# Nanobody mutations at a helical site on holo-[acyl-carrier-protein] synthase

This site on holo-[acyl-carrier-protein] synthase from Myxococcia posed a problem of mixed chemistry. Phenylalanine, methionine and valine side chains lay among arginines, glutamates and exposed backbone, so a binder had to cover nonpolar surface without leaving polar groups buried and unpaired. All binding effects described here, like the structures behind them, were predicted by computation and were not measured.

Target sequence: MRGIGTDIVDVRRLSRSMRRQASFVEMVFSENERRFCDAQPRPDRHYAARFAAKEAFLKALGMGVFGGVALREIEVVREPGGASLLRLGPTAAAALRQAGGDHPLLSLSHQREMALAFVVVP

Starting nanobody: QVQLQESGGGLVQPGGSLRLSCSASGSSFSSFNFGWYRQALGKQRELVANILSNGNTYYIDSVKGRFTISRDNAKNMVYLQMNSLKPEDTAVYFCNANKWRENSPYDMEEYWGQGTQVTVSS

Co-folded model of the target and the binder:
């Protein structure tokens, strides 16, 4: 096991950030993620879960948002069966390989106005 | 504090080229991420391309292979080379600068230019 990371996101706090900062959504989320979230009854919950997943992934690698990996490259993808996976762009994949990891594992949870993500890098 | 000024917009025929420039004044140019956004009449503003402080770039699918974003840290300039222009590229193009606030993954410093019009028409 190369690392683990977890993150808890206040849905309302994230929603405020997204409204106040026009570029936040485009810098953090891929077009696919935006399309998925905006199609849901409560888009803000799904955005918060994805933000938590990106942060958890970086924590699992001992990195932060300042480390040069674009958050949009750490993409949450939903499988046909309803499970969520991480799909990595080139910079994020290189960071994962540099840490000696492969195929990160993701688990998401939500309750009330909180979203949680847990990432394992085996 | 950063101030942004775009230039290089204009009228061009389909298949033509334009180079947009964004001059940034203020502190810490090299620490900012930059992006070009566009807004067509009656549409929402959309990301076109961005370039991170580490030089990594991203493009939306509709412009890949036709547009190139670049930055010159010595001159405090950001560029968008637009080739093979199409009528659907017609929009006001905006320069954006952003960076994460230290110790706050929810907050960005964000600055916008006034925009420059690009019109692709025969």
């Amino acid at each position: 096991m190369r690392g683990i990371g977890t993150d808890i996101v206040d849905v309302r706090r994230l929603s405020r950030s997204m409204r106040r900062q026009a570029s936040f959504v485009e810098m953090v989320f891929s077009e696919n993620e935006r399309r998925f979230c905006d199609a849901q009854p409560r888009p803000d919950r799904h955005y918060a879960a994805r933000f938590a997943a990106k942060e958890a992934f970086l924590k699992a690698l001992g990195m932060g948002v300042f480390g040069g990996v674009a958050l949009r490259e750490i993409e949450v993808v939903r499988e046909p069966g309803g499970a969520s996976l991480l799909r990595l762009g080139p910079t994020a994949a290189a960071a994962l390989r540099q840490a000696g990891g492969d195929h990160p594992l993701l688990s998401l949870s939500h309750q009330r106005e909180m979203a949680l993500a847990f990432v394992v890098v085996p | 504090q950063v101030q942004l000024q775009e230039s290089g917009g204009g009228l061009v025929q389909p298949g033509g080229s334009l180079r947009l420039s964004c001059s940034a004044s203020g502190s810490s140019f090299s620490s900012f991420n930059f992006g070009w956004y566009r807004q067509a009449l009656g549409k929402q503003r959309e990301l076109v391309a961005n370039i991170l402080s580490n030089g990594n770039t991203y493009y939306i699918d509709s412009v890949k292979g036709r547009f190139t974003i670049s930055r010159d840290n010595a001159k405090n300039m950001v560029y968008l080379q637009m080739n093979s222009l199409k009528p659907e590229d017609t929009a006001v193009y905006f320069c954006n600068a952003n960076k994460w606030r230290e110790n706050s993954p929810y907050d960005m410093e964000e600055y916008w230019g006034q925009g420059t019009q690009v019109t692709v028409s025969s």

In the starting model, the nanobody's CDR3 loop lay across the target's helices, CDR2 reached the region from target Gly68 to Arg72, and the framework met target Glu26. Each design was made from, and compared with, the best sequence up to that point, called the parent sequence.

## N56S

The CDR2 mutation N56S had a positive predicted effect and was carried forward. Binder Asn56 had only grazed target Gly68 and Thr91, and the smaller serine kept just a faint contact with Thr91. These contacts did not explain the gain.

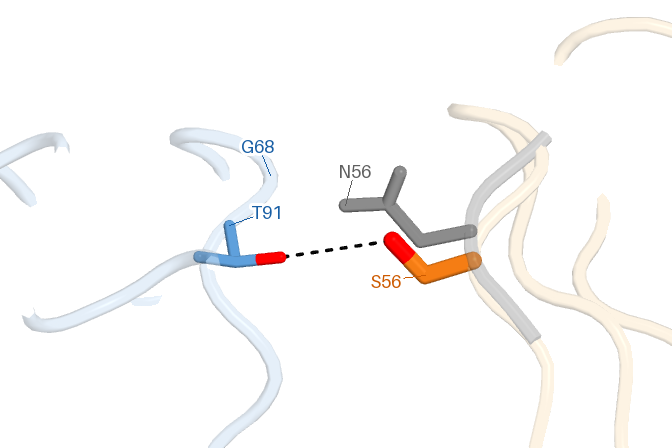
N56S beside target Gly68 and Thr91, with the old side chain in gray, the new one in orange and target residues in blue. Throughout, dashed lines are the polar contacts of just the one model drawn; the description keeps to bonds found in a majority of the models.

## N50L and Y58H

For N50L and Y58H, both in CDR2, the predicted effect was positive, and this design became the parent sequence. Binder Leu50 settled against target Met27, which asparagine had hardly reached. His58 gave up the tyrosine's hydrogen bond to target Glu31 but formed one to target Arg72 while still lying against it. Elsewhere, binder Pro105 met target Glu55, and binder Trp112 met target Ala22. Leucine plausibly suited the nonpolar methionine, although neither mutation could be credited alone.

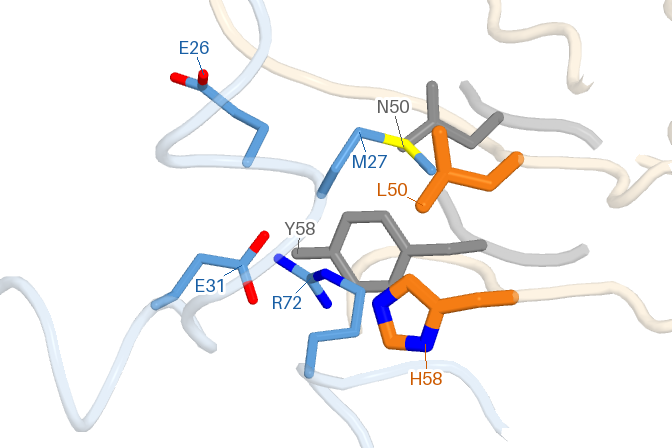
N50L and Y58H with target Glu26, Met27, Glu31 and Arg72.

## L50A and N96D

Combining L50A in CDR2 with N96D in CDR3 had a strongly negative predicted effect. Alanine scarcely reached target Met27, and binder Asn98 also lost that residue, while Pro105 left target Phe51 and Glu55. Binder position 96 stayed at the fringe of target Ser23. Either the uncovered methionine or the added charge could have been responsible.

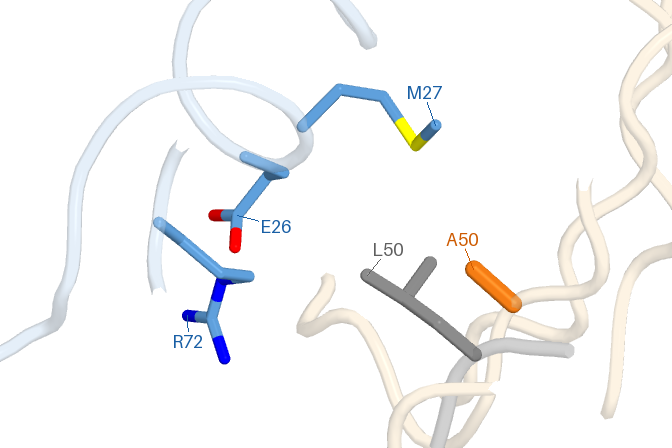
L50A with target Glu26, Met27 and Arg72.

## N103V and Y106N

The predicted effect of the CDR3 mutations N103V and Y106N was strongly negative. In the parent sequence, Asn103 rested on target Phe66, and Tyr106 lay against target Arg13, Leu14 and Phe51, its backbone hydrogen-bonded to target Ser17 and Gln21. The new design could not be placed reliably on the target, so its contacts were unknown. Loss of the aromatic ring was one possible cause.

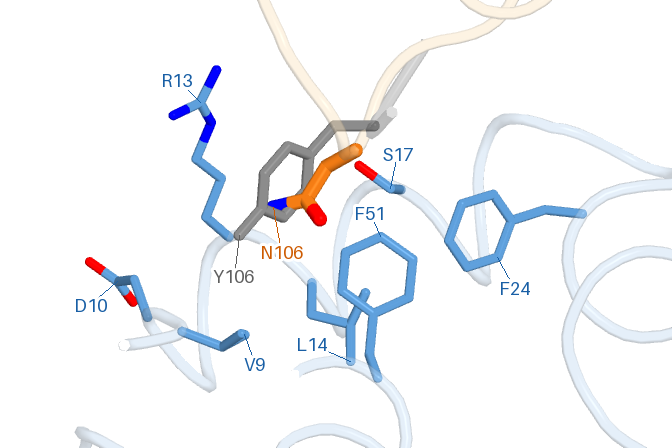
Y106N with target residues including Arg13, Leu14, Ser17 and Phe51.

## W100F

W100F in CDR3 was predicted to be about neutral, and the parent sequence was retained. Tryptophan had contacted target Phe24, Val28 and Phe66; phenylalanine kept these and added Val65 and Leu71. A smaller aromatic ring apparently served this hydrophobic patch about as well.

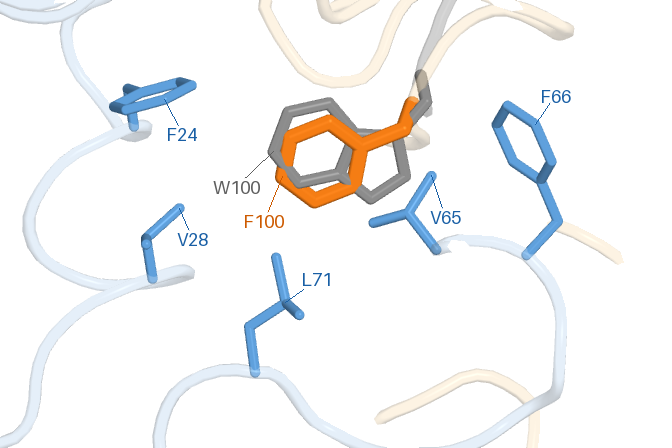
W100F with target Phe24, Val28, Val65, Phe66 and Leu71.

## L52M and Y106F

Together, L52M in CDR2 and Y106F in CDR3 left predicted binding essentially unchanged and were not kept. Binder Met52 retained target Ala70 and reached Met27. Phe106 preserved the tyrosine's contacts and backbone hydrogen bonds and also leaned on target Val9 and Ser17, while binder Pro105 lost target Phe51 and Glu55. The tyrosine hydroxyl seemed dispensable here, unless the mutations offset each other.

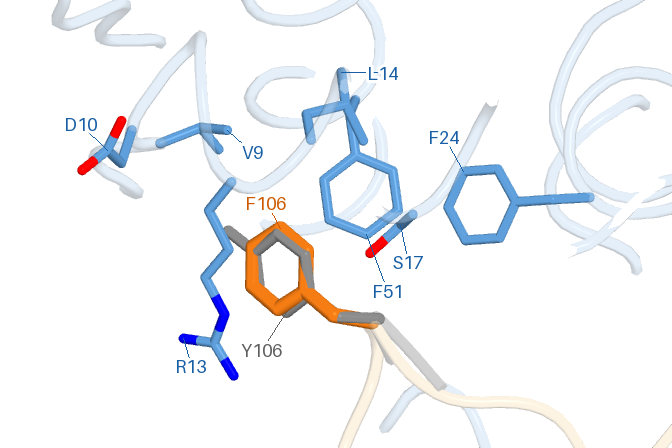
Y106F with target residues including Val9, Arg13, Leu14, Ser17 and Phe51.

## W100M

With W100M, the predicted effect was negative. Methionine still met target Phe24 and Phe66 but not Val28. Binder Glu102 gained contact with target Phe66, and binder Pro105 lost target Phe51. Since phenylalanine had been tolerated, the patch probably preferred a flat, rigid ring to a flexible nonpolar chain.

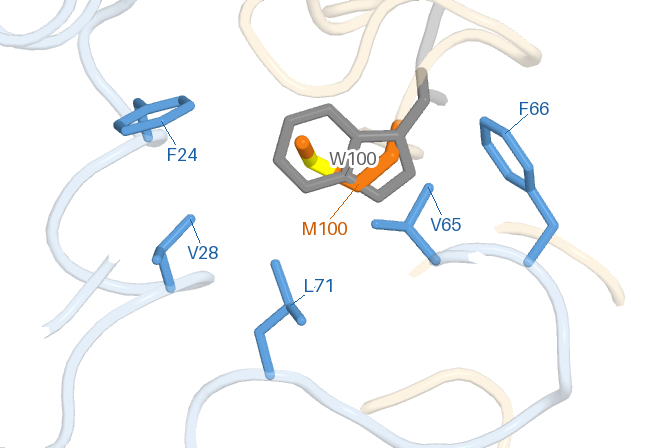
W100M with target Phe24, Val28, Val65, Phe66 and Leu71.

## E110I

E110I in CDR3 produced a large negative predicted effect. Glutamate had hydrogen-bonded to the backbone of target Ala22 and Ser23 and to the Ser23 side chain, at the start of a helix, where free amide groups commonly welcome a carboxylate. Isoleucine touched target Ser23 and Phe24 but could not form these bonds, which likely explained the decline. Binder Asn33 and Leu50 also lost target Met27, and gains such as a hydrogen bond from binder His58 to target Glu73 did not compensate.

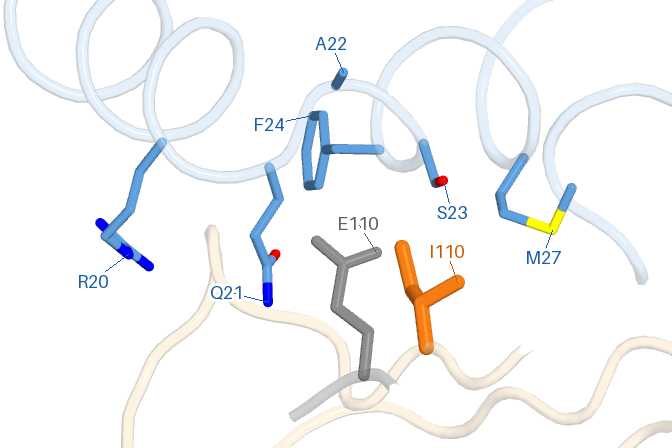
E110I with target residues including Gln21, Ala22, Ser23 and Phe24.

## N98L

The CDR3 mutation N98L was strongly negative in its predicted effect. Leucine kept the asparagine's contact with target Met27 and added Ser23. However, the backbone of binder Tyr106 lost its hydrogen bond to target Gln21, and binder Pro105 left target Phe51 and Glu55. The bulkier side chain may have displaced the rest of the loop.

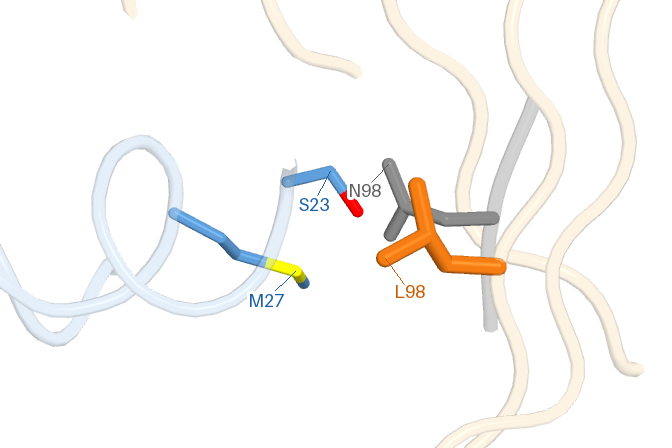
N98L with target Ser23 and Met27.

## N33D and S104T

A negative predicted effect followed from N33D in CDR1 with S104T in CDR3. Binder Asn33 had rested against target Met27, whereas aspartate only skimmed it. Thr104, like the serine, made marginal contact with target Arg13 and Phe66. A charge beside the methionine may have been unfavorable, but it was not tested separately.

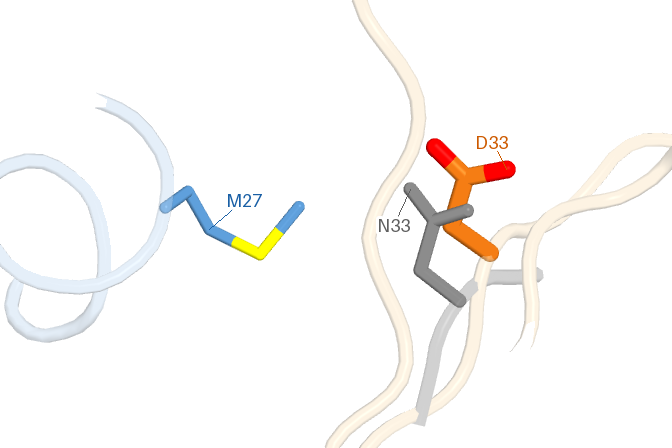
N33D with target Met27.

## Y106K

For Y106K alone, the predicted effect was strongly negative. Lysine touched target Val9 and Phe51 and kept the backbone hydrogen bond to Ser17, but lost Arg13, Leu14 and the bond to Gln21. Among other shifts, binder Asn98 left target Met27. A slender, positively charged chain was probably a poor substitute for a ring between an arginine and nonpolar residues.

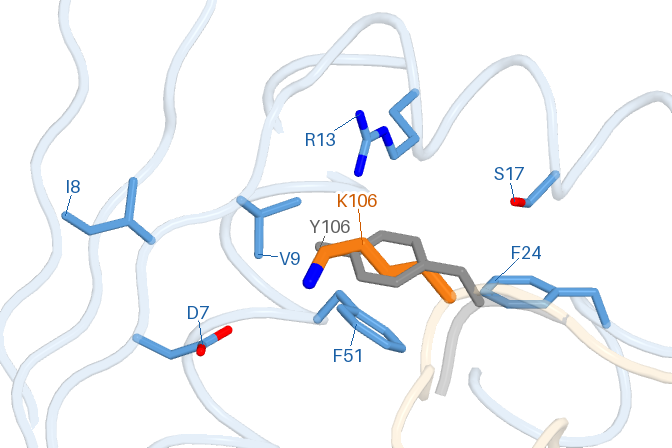
Y106K with target residues including Val9, Arg13, Ser17 and Phe51.

## H58M

H58M in CDR2 had a negative predicted effect. Methionine still lay along target Arg72 but lacked the histidine's hydrogen bond to it. With no other contact changing, that bond appeared to be worth keeping.

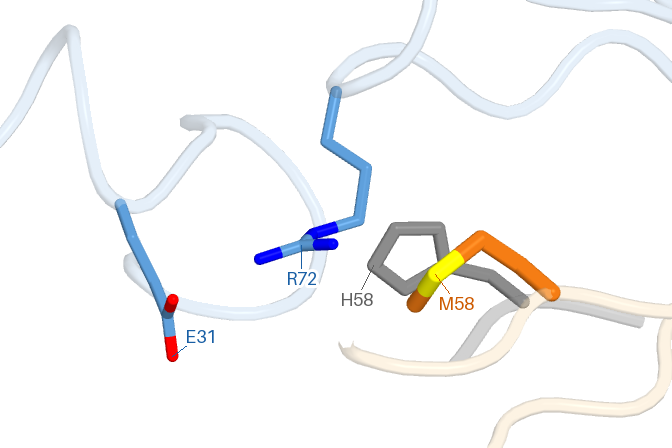
H58M with target Glu31 and Arg72.

## P105V

The predicted effect of P105V in CDR3 was roughly neutral, so proline stayed. Both side chains contacted target Phe51, Glu55 and Val65, suggesting that a small nonpolar residue sufficed without the constraint of the proline ring.

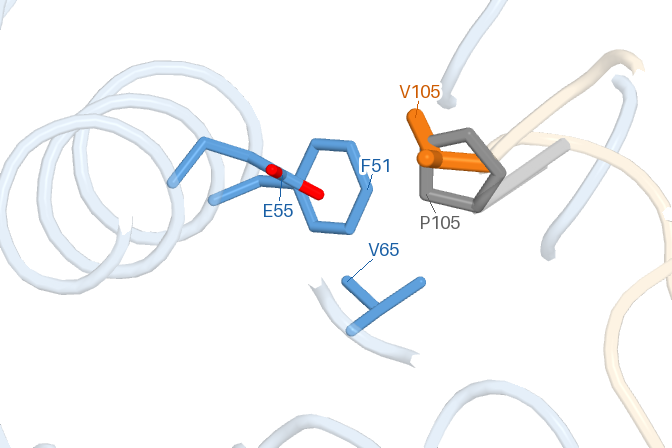
P105V with target Phe51, Glu55 and Val65.

## L52Y and S53T

The adjacent CDR2 mutations L52Y and S53T gave a positive predicted effect and entered the parent sequence. Tyr52 kept the leucine's contact with target Ala70, extended onto Met27 and hydrogen-bonded to its backbone. Thr53 brushed target Gly68, where serine had made no steady contact.

Nearby, binder Asn54 settled against target Gly68 and hydrogen-bonded to Thr91, and binder Ser56 bonded to target Glu73. Binder Pro105 lost target Phe51 and Glu55, and binder Glu110 lay less closely against target Ala22. Tyrosine's ring and hydroxyl offered a plausible explanation for the gain, though threonine may also have helped seat the loop.

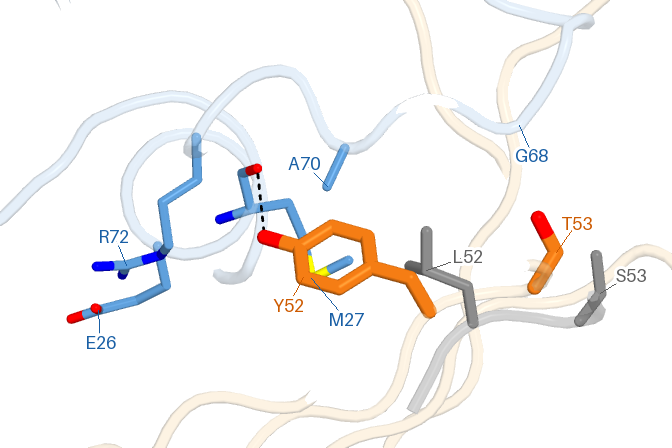
L52Y and S53T with target Glu26, Met27, Gly68, Ala70 and Arg72.

## S56T and E110L

Against the new parent sequence, S56T with E110L had a strongly negative predicted effect. Binder Thr56 lost the serine's hydrogen bond to target Glu73. Leu110 remained against target Gln21 but made none of the glutamate's bonds to Ala22 and Ser23. Binder Tyr37 and Trp100 also lost target Glu26 and Phe51, respectively. The result resembled E110I, although S56T may have contributed.

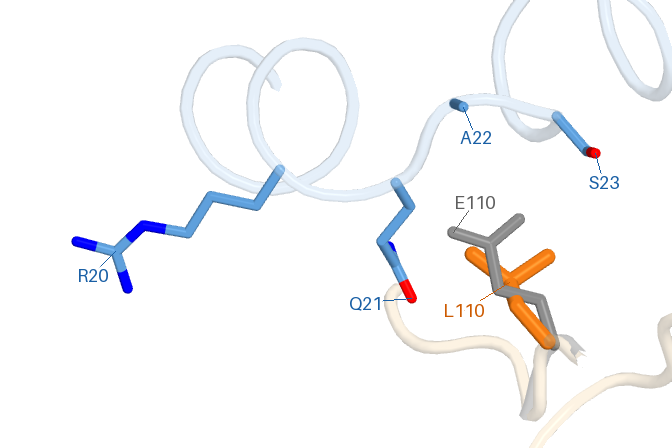
E110L with target Arg20, Gln21, Ala22 and Ser23.

## N98Q

N98Q was negative in its predicted effect. Like leucine, glutamine kept target Met27 and reached Ser23. Binder Ser104 and Asp107 gained hydrogen bonds to target Arg13 and Gln21, respectively, while binder Ser56 lost its bond to target Glu73. Because a polar and a nonpolar replacement both fared worse than asparagine, space at this position was probably limited.

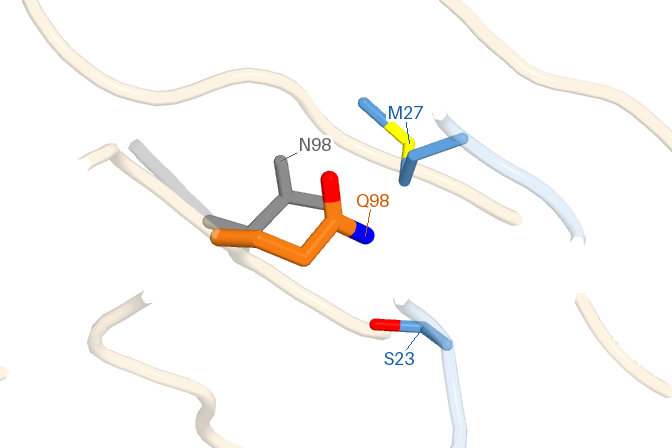
N98Q with target Ser23 and Met27.

## Y106L and E110Y

Pairing Y106L with E110Y resulted in a large negative predicted effect. Binder Leu106 touched target Arg13, Leu14 and Phe51, but lost Val9 and the hydrogen bonds to Asp10 and Gln21. Tyr110 lay against target Gln21, Ser23 and Phe24 without the glutamate's hydrogen bonds. Binder Met108 lost target Met27 and its bond to Gln21, and new bonds from binder Tyr52 and Trp112 did not make up the difference. Either mutation could have unsettled CDR3.

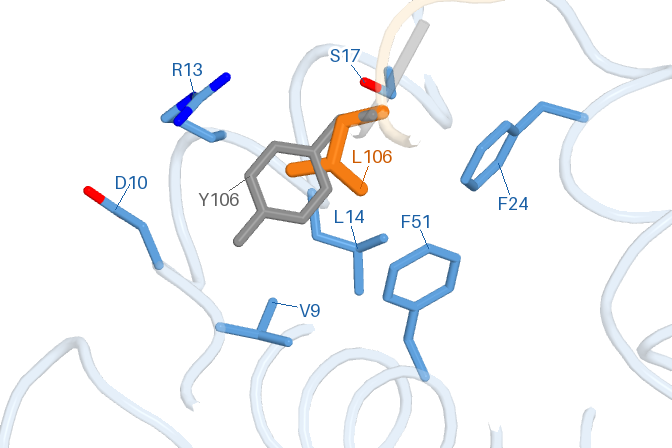
Y106L with target residues including Val9, Asp10, Arg13, Leu14 and Phe51.

## N50L, L52Y, S53T, N56S and Y58H combined

The best design overall carried these five CDR2 mutations. Its predicted binding was far better than that of the starting nanobody, and its interface was modelled with confidence.

Final sequence: QVQLQESGGGLVQPGGSLRLSCSASGSSFSSFNFGWYRQALGKQRELVALIYTNGSTHYIDSVKGRFTISRDNAKNMVYLQMNSLKPEDTAVYFCNANKWRENSPYDMEEYWGQGTQVTVSS

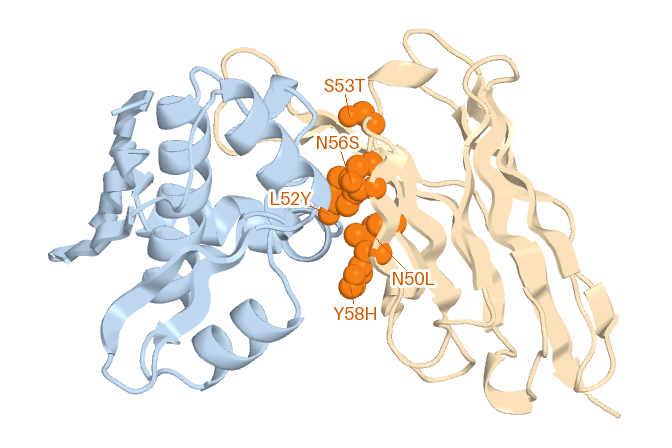
The whole final complex, with the target in pale blue, the binder in pale orange and side chains that differ from the start as orange spheres.

## What the predictions favored

The predictions favored keeping the CDR3 residues that appeared to carry the interface. These were an aromatic ring at binder position 100 against target Phe24, Val28 and Phe66, another at 106 beside target Arg13 and Phe51, and glutamate at 110 to hydrogen-bond with target Ala22 and Ser23. Phenylalanine was tolerated at both aromatic positions, though at 106 it was tested only in a pair.

Around target Met27, the favored binder had uncharged residues of suitable size: Asn33, Leu50, Tyr52, Asn98 and Met108. Along the polar edge, it offered hydrogen-bonding partners, with Asn54, Ser56 and His58 facing target Thr91, Glu73 and Arg72, respectively.

The predictions argued against nonaromatic residues at binder positions 100 and 106, hydrophobic replacements at 110, larger side chains at 98 and methionine at 58. With less certainty, because the mutations came in pairs, they also disfavored alanine at 50 and aspartate at 33 or 96. Overall, they favored added nonpolar contact where it fitted and where the surrounding polar groups still found partners.